Side-chain swaps in a nanobody designed against a RbsD/FucU family protein

The target was a RbsD/FucU family protein from Shinella oryzae.

Target sequence: MLIGIDPILTADLLHALKSMGHNDTIVIADRNFPASSLARRYLPLSGVDAPRVARAILSVMPLDEGPSPASAMTTAAADGRNAVTKELEQVVGQPLSLLTPPDFYAEATKAYMIVQSGEPRFYGNLILRKGVLPPQ

Starting nanobody, numbered sequentially along the chain: EVQLVESGGGLVQAGGSLRLSCAASGSTSDSLSWRWYRQAPGKQRELVASINFVDNTYYVDSVKGRFTISRDNAENTLYLQMNSLKPEDTAVYYCWDIDTEDPDIEYWGQGTQVTVSS

Predicted structure:
Amino acid sequence: MLIGIDPILTADLLHALKSMGHNDTIVIADRNFPASSLARRYLPLSGVDAPRVARAILSVMPLDEGPSPASAMTTAAADGRNAVTKELEQVVGQPLSLLTPPDFYAEATKAYMIVQSGEPRFYGNLILRKGVLPPQ
Amino acid sequence: EVQLVESGGGLVQAGGSLRLSCAASGSTSDSLSWRWYRQAPGKQRELVASINFVDNTYYVDSVKGRFTISRDNAENTLYLQMNSLKPEDTAVYYCWDIDTEDPDIEYWGQGTQVTVSS
């Protein structure tokens, strides 16, 4: 256990987040997502839902300041969002780019890691792009 | 239930500054983002700035470098420091939050008018 570090940030997840460079991405996927087959690096976290994983990651990882640093999977709803999409947007704190499932899968294959959460809701998938820490 | 009350609006000349405050009462979501929106006459309400649970901030391009969002968790207050104000910043400014348990439930303040004269 580490002081000031969210307990769901495992040693493997912390290692991945520290190893990622500027513009590398990480995917947080729902339980049905084909994470193991698409991932360059696969990490299961089945005990937590996707918004909870997103909060943990964002407590330590800066988001990119360029356009569209966070993307979600489009749903069948009129605005392309459902309850989990809205929760993910609130955790991220800015509008999410919506990707169709094929486009999301294509971006997921480029990600540094895919974290498969226990999220039971459909379309509960998020891509985050790592930013930089400014000079101090 | 959350109540949000904005204050600090007014009339200011172009190039001037204002500081808006939003006082929250009731249970607020300190784990999610707080936001400032604005609505100019005849336009749709638009996002201006947000601050998330770890104080990461987001600004729309038209206000970057001029506006600063901040919060004081001890006083349950959200701030918007607005510098180098322009006539196009004229709008009613609203703070916004969501329910801690249901993100489909949104809370809006009544708004505070900001008018920037040329």

All structures and binding effects described here were computed, not measured.

The first mutant, V54T/Y58F, was predicted to bind more weakly than the starting design. In the binder's CDR2, V54 had rested against target S59, and Y58 against the target loop residues Q94 and P95. The swaps added a hydroxyl at one site and removed one at the other. The mutant could not be placed reliably on the target, and the two effects could not be separated.

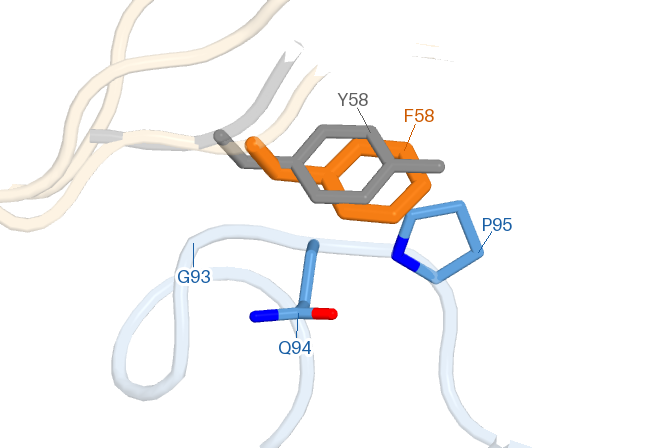
Y58F beside target G93, Q94 and P95, with the old side chain in gray, the new one in orange and target residues in blue. The close-ups each come from a single predicted structure, whose polar contacts are dashed; some don't hold up in repeat predictions, and the text doesn't count them.

Carrying L32V, the binder probably bound no differently from the starting design, which remained the best so far. Leucine and valine at this CDR1 position both lay against target Q90 and V91, suggesting that the shorter hydrophobic side chain was enough to reach this helix.

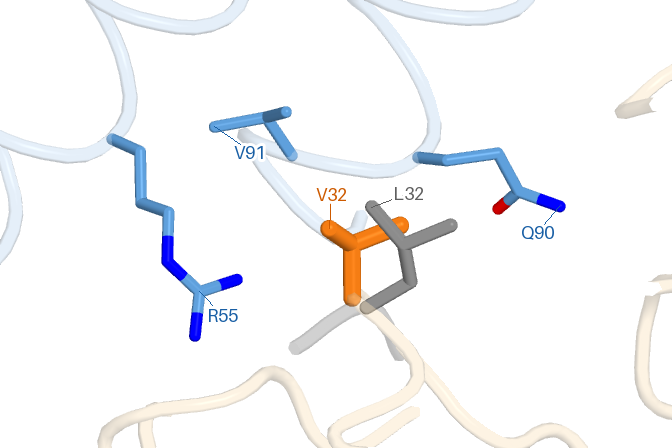
L32V near target R55, Q90 and V91.

With F53S in place, the modelled binder appeared to underperform the best design so far by a wide margin. The CDR2 phenylalanine had covered R55, L58 and S59 on a target helix, and the mutant had no dependable binding geometry. A small, polar serine presumably could not replace the ring's broad nonpolar surface.

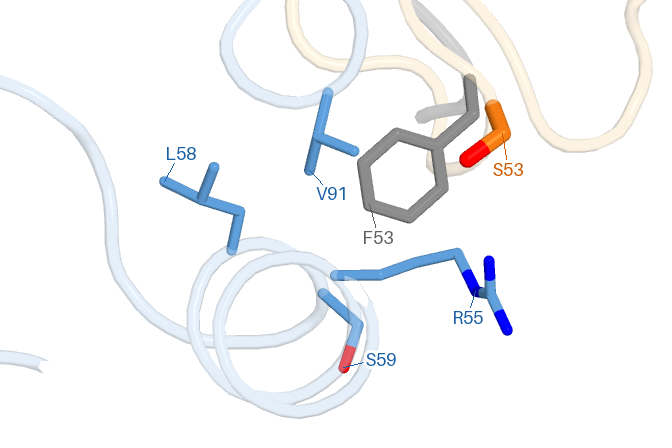
F53S near target R55, L58, S59 and V91.

In the N56R mutant, the predicted bond with the target was far stronger than in the best design so far. The CDR2 asparagine had made no lasting contact. Arginine reached a target loop, where it hydrogen-bonded to the backbone of L63 and D64, lay against L63 and formed a salt bridge with E65, while also hydrogen-bonding to target Q94. Its length, positive charge and multiple hydrogen-bond donors likely suited this acidic loop. Binder F53 also gained contact with target V91, and binder P103 with target A83. N56R was carried forward.

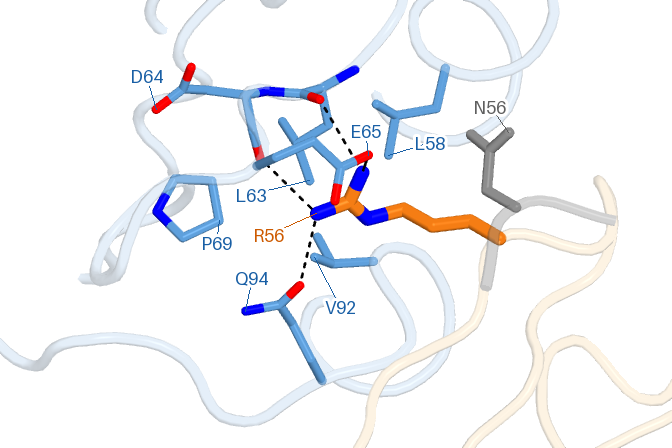
N56R among target L63, D64, E65 and Q94.

For S50H/Y58V, the computed result was a large loss of binding relative to the best design so far. In CDR2, S50 had hydrogen-bonded to the backbone of target G93, and Y58 had covered neighboring Q94 and P95. No credible complex emerged. Histidine may have crowded the backbone, valine may have covered too little of the loop, or both.

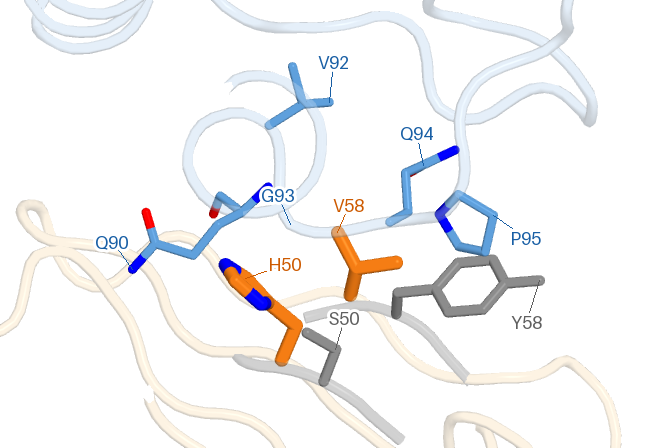
S50H/Y58V beside target G93, Q94 and P95.

Against the best design so far, R56K/D104K was predicted to be far weaker, and its position on the target was uncertain. Lysine kept the charge at binder position 56 but had fewer donors for the hydrogen bonds arginine had made to target L63, D64 and Q94. In CDR3, D104 had formed a salt bridge with target K86, where a lysine would bring like charges together. Either swap could have caused the loss.

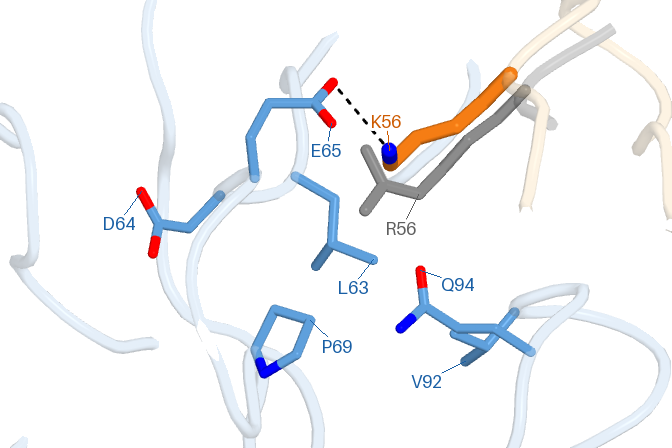
R56K near target L63, D64, E65 and Q94.

Carrying F53E/P103I, the binder probably bound far more weakly than the best design so far. F53 had lain against target R55, L58 and V91, and P103 in CDR3 against target A83 and E87. The mutant yielded no trustworthy arrangement. A charged glutamate on a largely nonpolar patch was a plausible cause, consistent with F53S, although the isoleucine may have contributed.

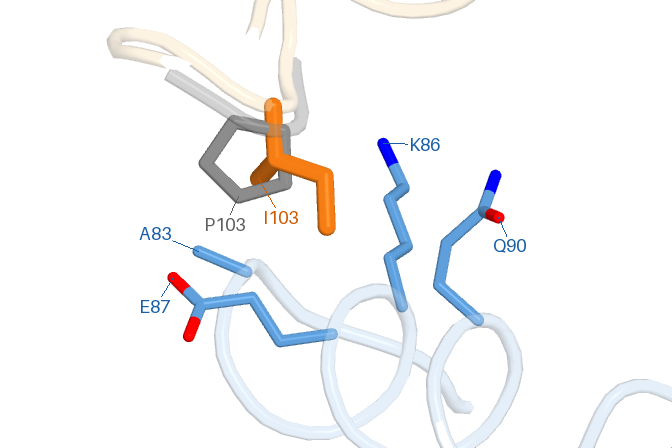
P103I near target A83, K86, E87 and Q90.

With S33E/Y58F in place, the binder was predicted to fall far short of the best design so far, and its contacts could not be established. S33 in CDR1 had sat against target Q90, hydrogen-bonding to both its backbone and side chain. Glutamate was perhaps too large there, and its charge may have been unwelcome near target E89. Y58F again removed the hydroxyl from the ring beside target Q94 and P95, so neither swap could be blamed alone.

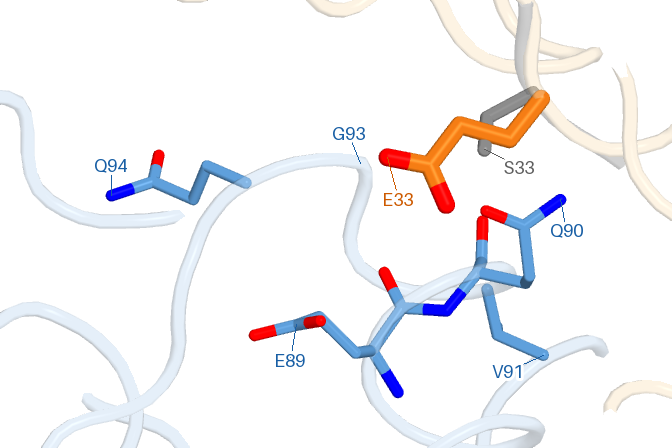
S33E, laid onto the earlier design's pose, near target E89, Q90 and V91.

In the W34M mutant, modelled binding was about as strong as in the best design so far. Neither residue at this CDR1 position made steady contact with the target, which probably explained the tolerance. The swap was not kept.

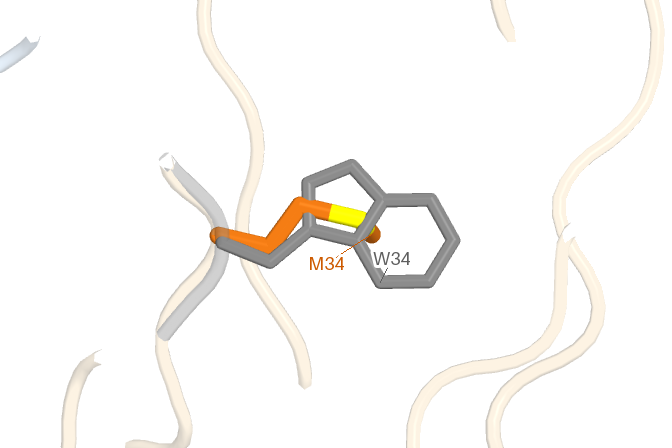
W34M, with no target residue close enough to be drawn.

For P103H, the predicted result was a loss of binding relative to the best design so far. Proline had touched target A83 and E87, whereas histidine touched only E87 and hydrogen-bonded to it. Elsewhere, binder S33 lost a hydrogen bond to target Q90, and the salt bridges from binder R35 to target E89 and binder D104 to target K86 disappeared. The bulkier ring may have shifted the binder along this helix, gaining a polar contact at the expense of others.

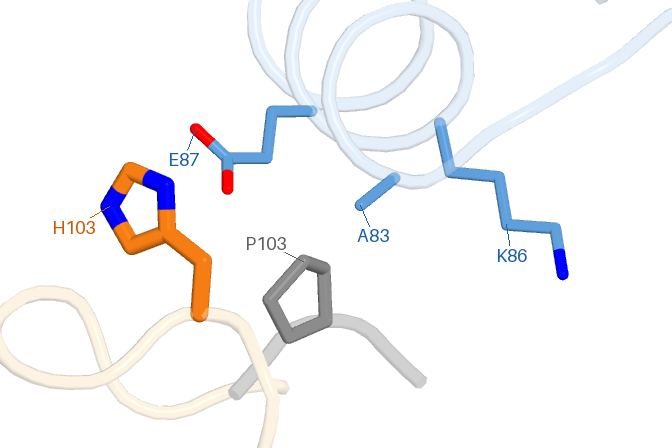
P103H beside target A83, K86 and E87.

Compared with the best design so far, T28I/P103V was predicted to bind more strongly. Position 28 in CDR1 had no regular target contact before or after. Valine at 103 retained proline's contacts with target A83 and E87 and added K86, plausibly by fitting against the nonpolar stems of the charged side chains. That made P103V the likelier contributor, but it was not tested alone. Both swaps were carried forward.

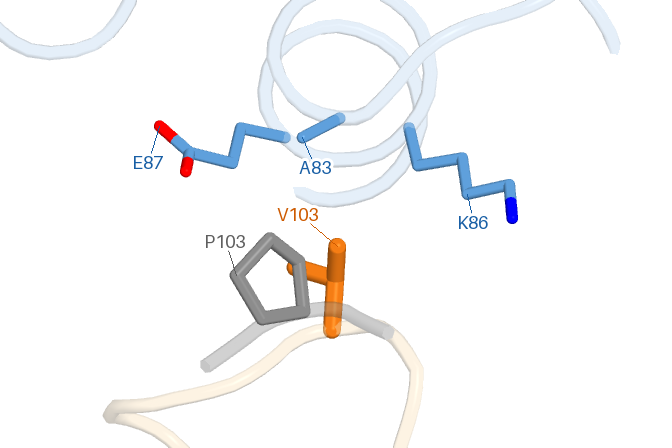
P103V beside target A83, K86 and E87.

Carrying T100P, the binder was expected to bind much like the best design so far. Neither threonine nor proline at this CDR3 position engaged the target consistently. Binder L32 lost its contact with target V91 at no evident cost, and the swap was set aside.

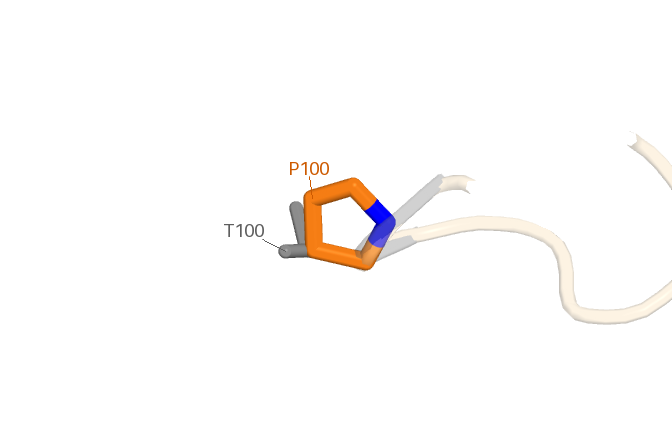
T100P, with no target residue within drawing distance.

With N52L/V103I in place, the modelled binder appeared to do far worse than the best design so far and found no reliable fit. N52 in CDR2 had hydrogen-bonded to the backbone of target V91 and V92 and rested on V92, and a leucine side chain could not form those bonds. Isoleucine added bulk where valine had met target A83, K86 and E87. Both mutants with I103 had now fared badly, but each carried another potentially damaging swap.

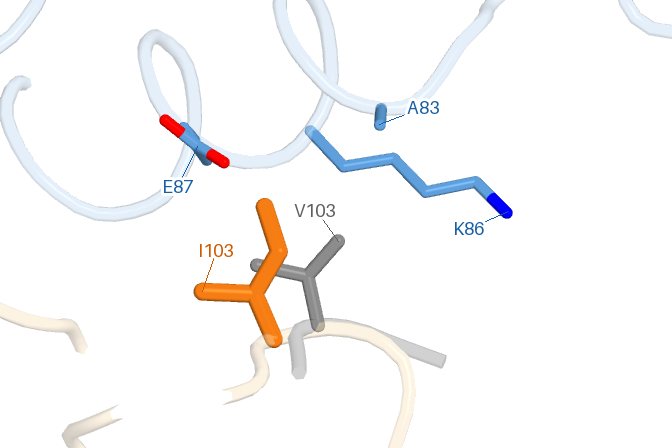
V103I, laid onto the earlier design's pose, near target A83, K86 and E87.

In the I98V mutant, the computed bond with the target was stronger than in the best design so far. Both residues at this CDR3 position lay against target Q90. Binder S33 no longer packed against Q90, though it kept its hydrogen bonds, and binder V103 lost contact with target A83. The contacts did not explain the gain. I98V was carried forward.

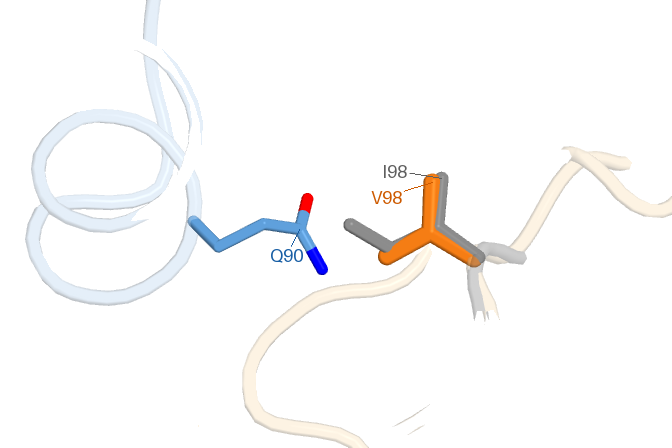
I98V beside target Q90.

For S29A, the predicted result was parity with the best design so far. Neither side chain at this CDR1 position held a contact with the target. Packing of binder S33 on target Q90 and binder V103 on target A83 returned, suggesting that these contacts mattered little. The swap was not retained.

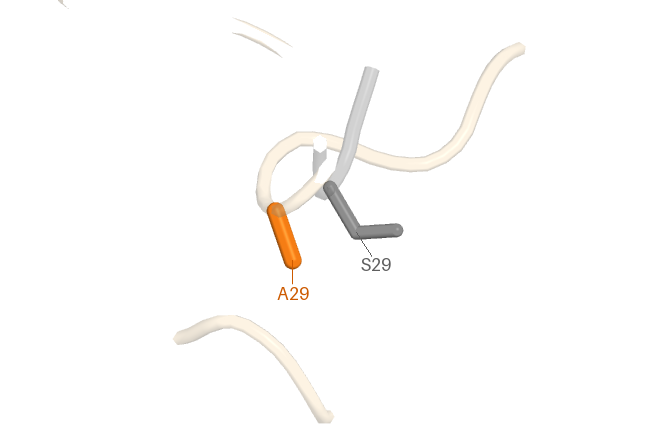
S29A, with no target residue near enough to show.

The best design overall carried T28I/N56R/I98V/P103V. It was predicted to bind far more strongly than the starting nanobody, and its interface was modelled with confidence.

Final sequence: EVQLVESGGGLVQAGGSLRLSCAASGSISDSLSWRWYRQAPGKQRELVASINFVDRTYYVDSVKGRFTISRDNAENTLYLQMNSLKPEDTAVYYCWDVDTEDVDIEYWGQGTQVTVSS

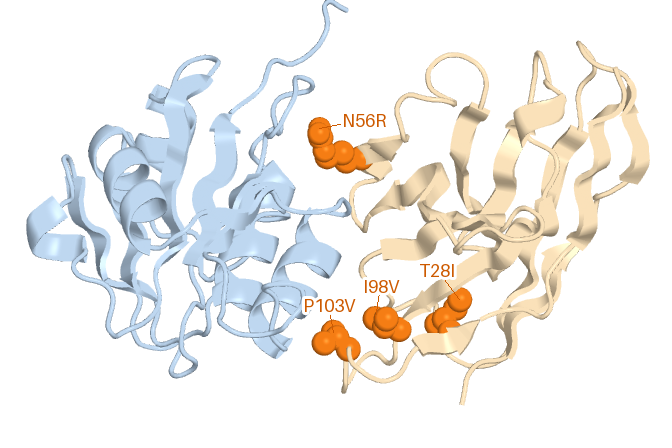
The final complex, with the target in pale blue, the binder in pale orange and side chains that differ from the start as orange spheres.

The predictions favored a binder whose CDR2 offered a long, positively charged hydrogen-bond donor, R56, to the target's L63–E65 loop and Q94, and a large nonpolar ring, F53, to target R55, L58 and V91. Single swaps supported both choices. The final model retained the R56 hydrogen bonds but not the E65 salt bridge. It also had small polar side chains at binder S33, S50 and N52 bonding to the target backbone from Q90 to G93, and Y58 and framework L47 resting on target P95, although none of these was varied alone.

Along the target's A83–V92 helix, the predictions favored compact hydrophobic residues: valine at binder position 98, leucine or valine at 32, and probably valine at 103. Binder W96 also lay against target Q90, while binder D104 and R35 supplied opposite charges to target K86 and E89. The predictions argued against serine at binder position 53 and histidine at 103. On the less certain evidence of paired swaps, they also argued against a charge at 53, lysine at 56 or 104, bulkier or nonpolar replacements at 33, 50 and 52, and giving up Y58.